Biochemist: A lysine at the end of a helix stands out in this site, with both antibody chains gathered around it. The target is an inhibitor I9 domain-containing protein from Tremellales: MADKKVIMQFKKSASAEDKARIVDSLKAKGAQIHNDDNINSRIMPFISLTLPVDHYEGLKAECVDGSHSVVENLEEDQEMRIQA

The starting binder is an antibody Fv: VH: DVQLQESGPSLVKPSQTLSLTCSVTGDSVTSGLWSWIRKFPGNRLEYMGYVFPNGNTVYNPSLKSRISITRDTSKNQYYLDLNSVTTEDTATYYCANYLGSYWGQGTLVTVSA VL: DIVLTQSPATLSVTPGNSVSLSCRASQSVFSFFHWYQQKSHESPRLLIKYAKLLVSGIPSRFSGSGSGTDFTLSINSVETEDFGMYFCQQDLEPPGTFGGGTKLEIK

This is the structural model for those sequences.
Amino acid sequence: MADKKVIMQFKKSASAEDKARIVDSLKAKGAQIHNDDNINSRIMPFISLTLPVDHYEGLKAECVDGSHSVVENLEEDQEMRIQA
Amino acid sequence: DVQLQESGPSLVKPSQTLSLTCSVTGDSVTSGLWSWIRKFPGNRLEYMGYVFPNGNTVYNPSLKSRISITRDTSKNQYYLDLNSVTTEDTATYYCANYLGSYWGQGTLVTVSA
Amino acid sequence: DIVLTQSPATLSVTPGNSVSLSCRASQSVFSFFHWYQQKSHESPRLLIKYAKLLVSGIPSRFSGSGSGTDFTLSINSVETEDFGMYFCQQDLEPPGTFGGGTKLEIK
Repeated sequence: MADKKVIMQFKKSASAEDKARIVDSLKAKGAQIHNDDNINSRIMPFISLTLPVDHYEGLKAECVDGSHSVVENLEEDQEMRIQA
Repeated sequence: DVQLQESGPSLVKPSQTLSLTCSVTGDSVTSGLWSWIRKFPGNRLEYMGYVFPNGNTVYNPSLKSRISITRDTSKNQYYLDLNSVTTEDTATYYCANYLGSYWGQGTLVTVSA
Repeated sequence: DIVLTQSPATLSVTPGNSVSLSCRASQSVFSFFHWYQQKSHESPRLLIKYAKLLVSGIPSRFSGSGSGTDFTLSINSVETEDFGMYFCQQDLEPPGTFGGGTKLEIK
């Protein structure tokens, strides 16, 4: 199963509780959190993680639609590919 | 193509352990999340649990310590053990990958004295 | 404990007409929500994942909408092969829960 290294940006309005529920759900399904220092940033809340490709595709499609109440955007982490 | 097939007894007595095997072809039991799901009489589905590539598991809390899901990577099989069964465990048991893109055909297990 | 409530329990439709099936969650599941079909004497199959993403090989007359607590499966121009049971599932809290199902039958 291919995994993607991604940056998950949260909506500024998202509660800490909802962000934690999303993160815990993804971990229970195989996601690995690399950095969560900024998860509650008031300027730009985000985390860095590895996500199974099936979950990435579903969540990315949701962000394009703009309907996800907690996740603002998913972007593949391009810097990880260059460093290889 | 990925194929899953359940096998095991169709009749189990109360208080015994229900043991089922899922044989997987076309994919590896180490390359994803592999699940057991059951359908009770009356069309109610219950997601029982799943196993990770590393052997760790996630179980439905309603099954508490009665459930065990294990695997044998050399045979490309994974297993369900459900301890201390009662007649309320009578159901059709399915193996499937995590989201159910692939399902076995299902096997009816009846728990009866 | 997230409960999914499907409505109606039974939906009768003439082939060629369009239908919508409803599923309501007791609390927000965001988009960790999926639709399954089960025909008589068959195993379930996944139709829609993550509320809206059509699974490869599923006819385009199927579509999903909604997020949070209210979800809809739509079938445009029902065909005779579409009759059977439809189940919703949430997996925000793994392994997740299923709704009670909607039976789609010929009118």

How is that lysine held?

Structural biologist: Every structure and outcome here is a prediction, and none rests on measured binding. The lysine is target K29, numbering sequentially along each chain. Heavy L33, heavy Y98 and light P94 lie against it, and light D91 pairs with its charge. Nearby, light F30 and F32 cover a hydrophobic patch around target I22, while light Y50 meets a second helix at target H55.

Biochemist: What does the swap heavy Y50H do?

Structural biologist: It ranks lower than the start. In CDR-H2, histidine keeps the tyrosine's hydrogen bond to the backbone of target A28, but light P94 loses contact with target K29. The larger ring may support this corner in ways the bond alone cannot.

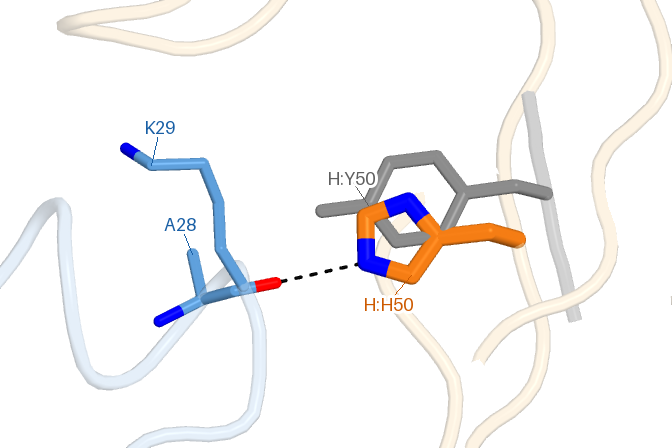
Heavy Y50H beside target A28 and K29, with the old side chain gray, the new one orange and target residues blue. Only one of the repeated predictions is pictured each time, with dashes for its possible hydrogen bonds; only those that persist from model to model count as bonds in the text.

Biochemist: And light A51V?

Structural biologist: That variant ranks higher and becomes the best design so far. The CDR-L2 alanine has no lasting contact, whereas valine reaches target E62, probably filling a small gap. Light S31 also gains a hydrogen bond to target H68, and light K49 a salt bridge to target E57.

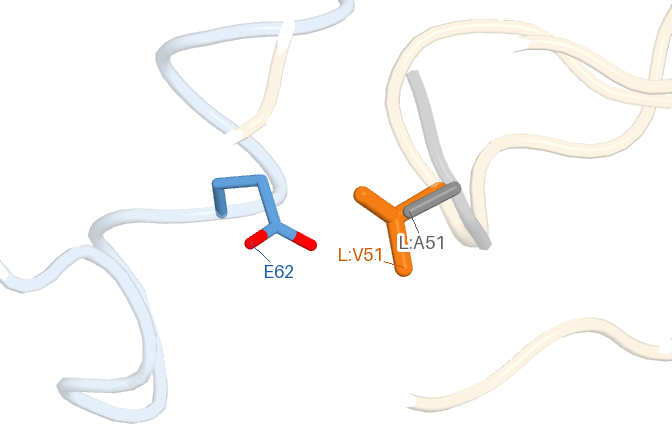
Light A51V beside target E62.

Biochemist: On that background, what about heavy Y98D with light S31N/P94D?

Structural biologist: Far lower, so all three are dropped. Beforehand, heavy Y98 rests on target K29 and H55, light S31 on target E62, and light P94 on target A28 and K29. No reliable complex emerges afterward. Putting two carboxylates where rings flank the lysine may be costly, but I can't single out one swap.

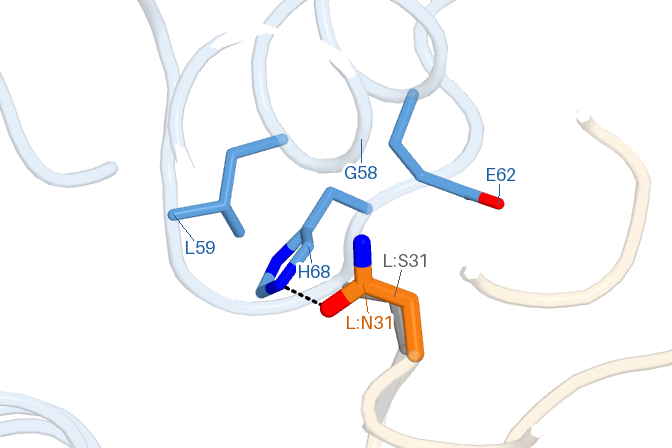
Light S31N with target G58, L59, E62 and H68.

Biochemist: How does light S31Q fare alone?

Structural biologist: It ranks far lower. Glutamine in CDR-L1 keeps the hydrogen bond to target H68 and adds contact with target L59. However, light Y50 loses that same leucine, and heavy Y98 loses target H55. I suspect the longer side chain crowds its neighbors out of position.

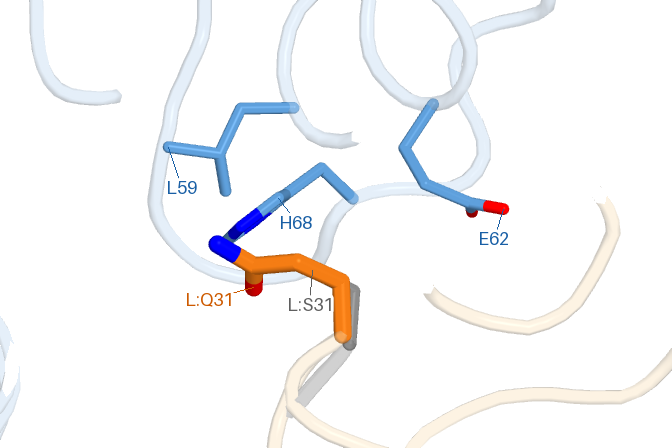
Light S31Q with target L59, E62 and H68.

Biochemist: What happens with light S31R/Y50M/D91Y?

Structural biologist: This ranks far below the best design so far, and its placement on the target is too uncertain to read. It removes the light Y50 hydrogen bond to target H55 and the light D91 salt bridge to target K29, while enlarging light S31. Any of those could contribute.

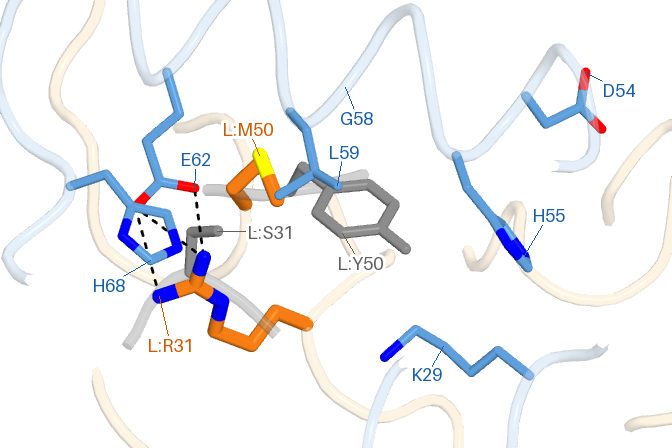
Light S31R/Y50M with target residues including K29, H55, L59 and E62.

Biochemist: What about light F30R?

Structural biologist: The ranking is far lower. Phenylalanine lies across target D18, I22 and V70. With arginine, the antibody docks differently, and the new positive charge ends up near target R42, which is also positive. The original arrangement seems to depend on covering that largely hydrophobic patch.

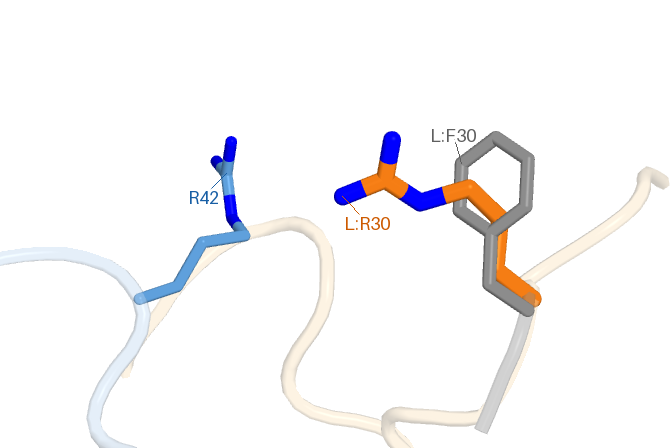
Light F30R near target R42, with the old binder laid onto the new pose.

Biochemist: And the opposite charge, light F30E?

Structural biologist: Also far lower, with no trustworthy arrangement of the complex. Glutamate would be a poor cover for target I22 and V70, and target D18 might repel it. Since both charges fare badly, the likely common cause is losing the nonpolar ring.

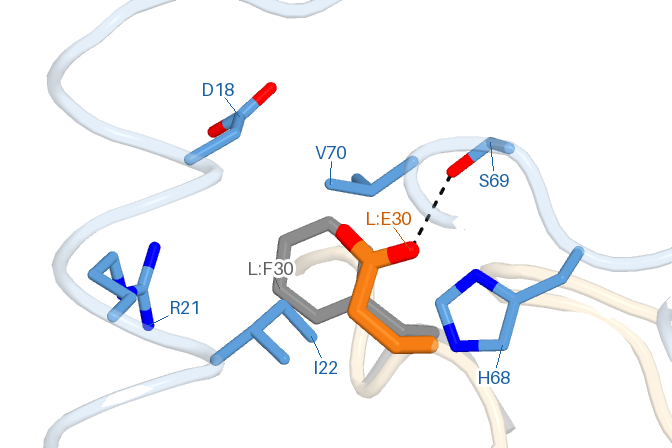
Light F30E with target residues including D18, I22 and V70.

Biochemist: Where does light Y50R land?

Structural biologist: Much lower. Tyrosine hydrogen-bonds to target H55 and lies along target H55, G58 and L59. Arginine keeps contact with the first two but loses the bond and the leucine. Glycine leaves a flat spot on a helix, which probably suits a ring better than a flexible, charged chain.

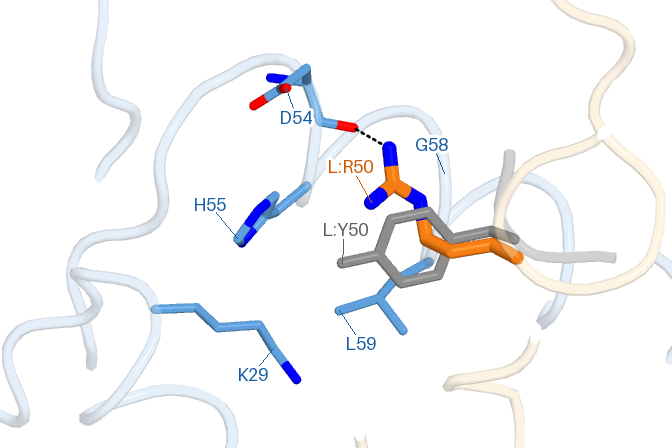
Light Y50R with target K29, D54, H55, G58 and L59.

Biochemist: What does light S31P do?

Structural biologist: It ranks far lower. Proline touches target L59, E62 and H68 but cannot make serine's hydrogen bond. Its neighbor, light F30, also leaves target D18, I22 and V70 for target E62 and H68. Taken with glutamine, this suggests the position needs a small residue that leaves its surroundings undisturbed.

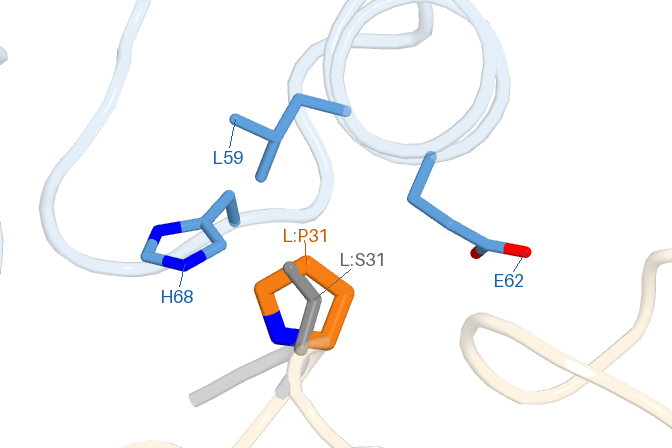
Light S31P with target L59, E62 and H68.

Biochemist: And light V51T?

Structural biologist: Lower, so valine stays. Threonine has nearly the same shape, with a hydroxyl replacing one methyl, yet it only grazes target E62. A salt bridge from light K52 to that glutamate also disappears. Nonpolar contact with the glutamate's carbon stem appears to be what counts.

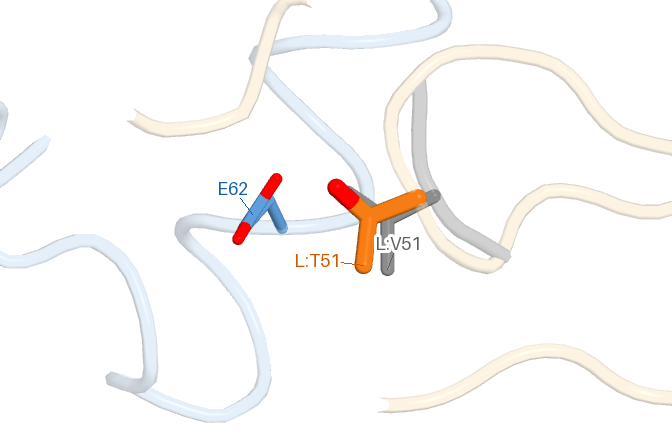
Light V51T beside target E62.

Biochemist: How about heavy F52L/V58F with light E93D?

Structural biologist: Together they rank higher, and all three carry forward. In CDR-H2, contact with target A28 changes hands: heavy L52 only brushes it where phenylalanine sat against it, while heavy F58 closes a gap that valine hardly spanned. Light D93 keeps the salt bridge to target R21 on a shorter side chain, and light L92 gains contact with that arginine. Which swap matters most is unresolved.

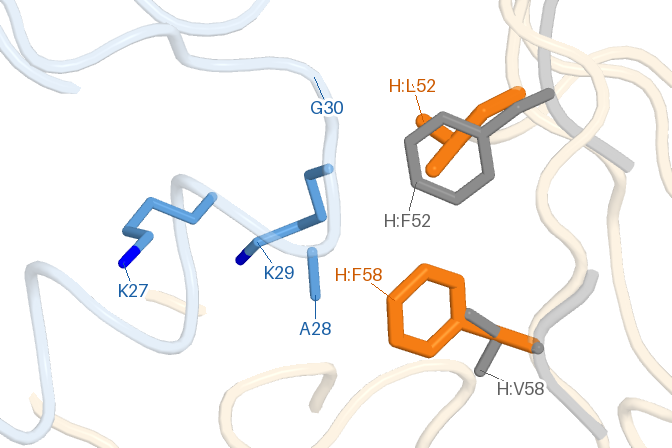
Heavy F52L/V58F with target K27, A28, K29 and G30.

Biochemist: What comes of light L54S?

Structural biologist: It ranks lower than the best design so far. Neither residue makes a lasting target contact, so direct contacts don't explain it. Light K49 loses its salt bridge to target E57 and light Y50 loses target L59, hinting that the leucine helps hold CDR-L2 in shape.

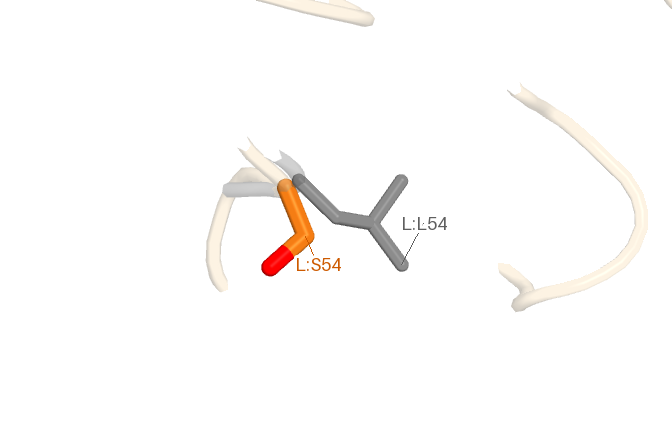
Light L54S, with no target residue close enough to draw.

Biochemist: And heavy Y50D?

Structural biologist: That one ranks far lower. Aspartate loses the hydrogen bond to the backbone of target A28, presumably being too short, and light-chain salt bridges to target E57 and E62 vanish too. Histidine's milder setback fits a need for both reach and ring bulk.

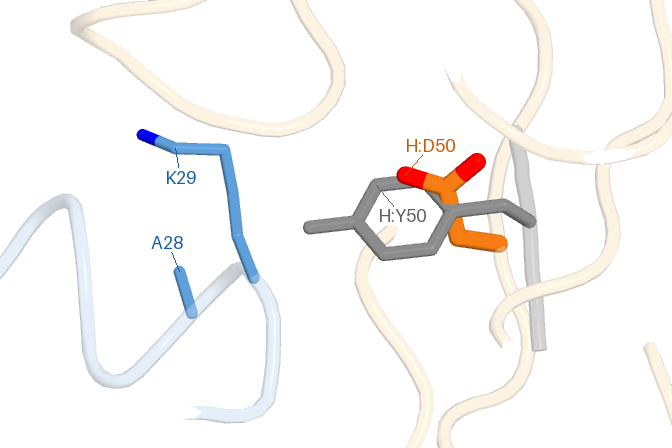
Heavy Y50D beside target A28 and K29.

Biochemist: What about heavy L33N?

Structural biologist: Higher, making it the best design so far. Leucine in CDR-H1 simply leans on target K29, whereas asparagine hydrogen-bonds to its backbone. Helix ends expose unpaired backbone groups, which plausibly suits an amide. Heavy L52 also settles against target G30. The gain comes despite lost hydrogen bonds from light S31 to target H68 and from light D91 to target S25.

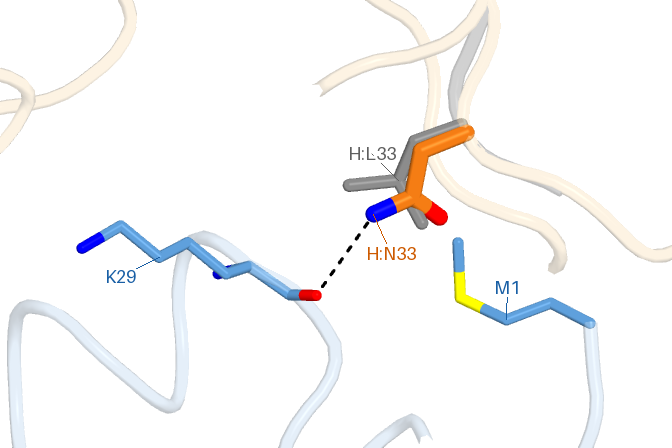
Heavy L33N with target M1 and K29.

Biochemist: How does light Y50M/K52Y/P94D compare?

Structural biologist: It ranks far lower. Methionine covers the same helix residues as tyrosine but lacks the hydrogen bond to target H55. Light Y52 gives up lysine's salt bridge to target D65 and scarcely reaches it. Light D94 gains a salt bridge to target K29, which evidently doesn't rescue the combination, though the individual effects can't be separated.

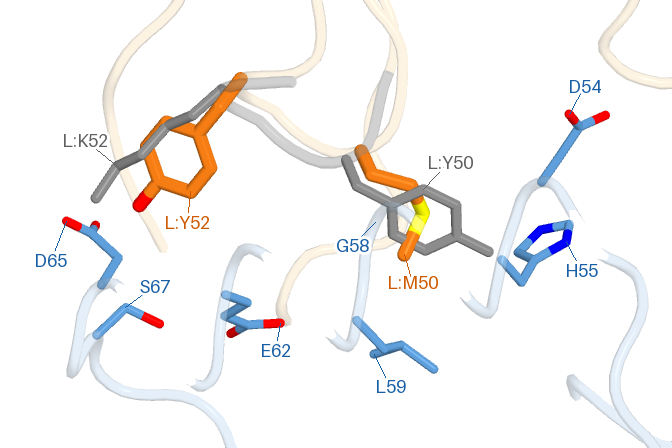
Light Y50M/K52Y with target residues including H55, G58, L59, D65 and S67.

Biochemist: And light F32L?

Structural biologist: The variant ranks much lower. Phenylalanine nestles among target I22, S25, L26 and K29, while leucine only skims that area. Contacts with target H55 and E57 are lost elsewhere. Hydrophobicity alone seems insufficient here without the ring's breadth.

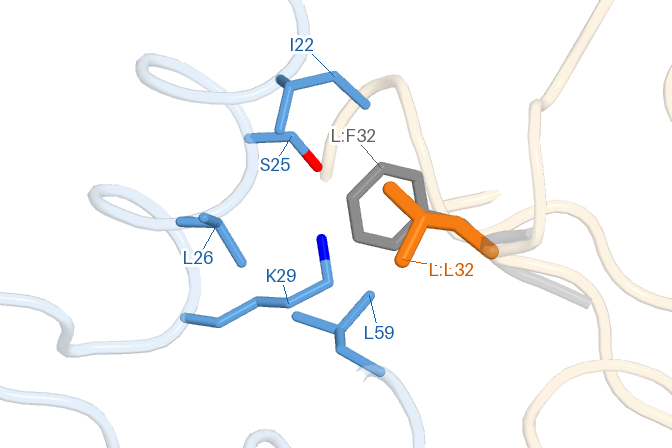
Light F32L with target I22, S25, L26, K29 and L59.

Biochemist: Which design is best overall?

Structural biologist: The one carrying heavy L33N/F52L/V58F and light A51V/E93D. It ranks far higher than the start, and its interface is predicted with confidence: VH: DVQLQESGPSLVKPSQTLSLTCSVTGDSVTSGNWSWIRKFPGNRLEYMGYVLPNGNTFYNPSLKSRISITRDTSKNQYYLDLNSVTTEDTATYYCANYLGSYWGQGTLVTVSA VL: DIVLTQSPATLSVTPGNSVSLSCRASQSVFSFFHWYQQKSHESPRLLIKYVKLLVSGIPSRFSGSGSGTDFTLSINSVETEDFGMYFCQQDLDPPGTFGGGTKLEIK

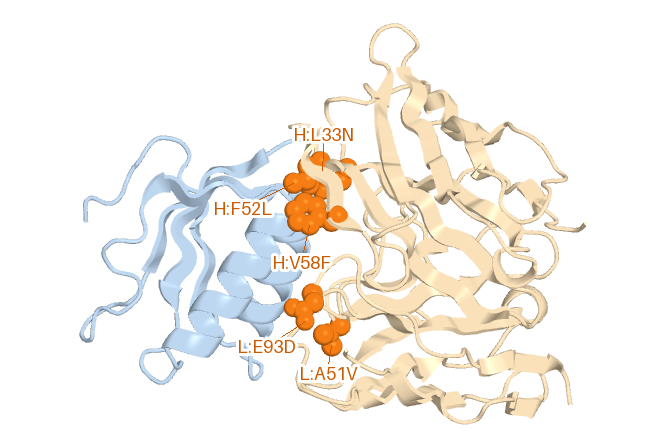
The whole final complex, with the target pale blue, the binder pale orange and side chains that differ from the start as orange spheres.

Biochemist: So what does this target want from a binder?

Structural biologist: The predictions favor aromatic rings at the core: light F30 and F32 over the patch around target I22, light Y50 along target H55 and G58, and heavy Y50 reaching the backbone of target A28. Beside target E62, they prefer a small serine at light 31 and a nonpolar valine at light 51. At heavy 33, they favor an amide that can bond to the backbone of target K29.

The best design also pairs light D91 with target K29, light D93 with target R21 and light K52 with target D65, and sets heavy F58 on target A28, although no variant isolates those contributions.

The predictions argue against charging or shrinking the core rings, putting a longer side chain or proline at light 31, and making light V51 or L54 polar. An added contact is no guarantee either, since it can come at the expense of those its neighbors already make.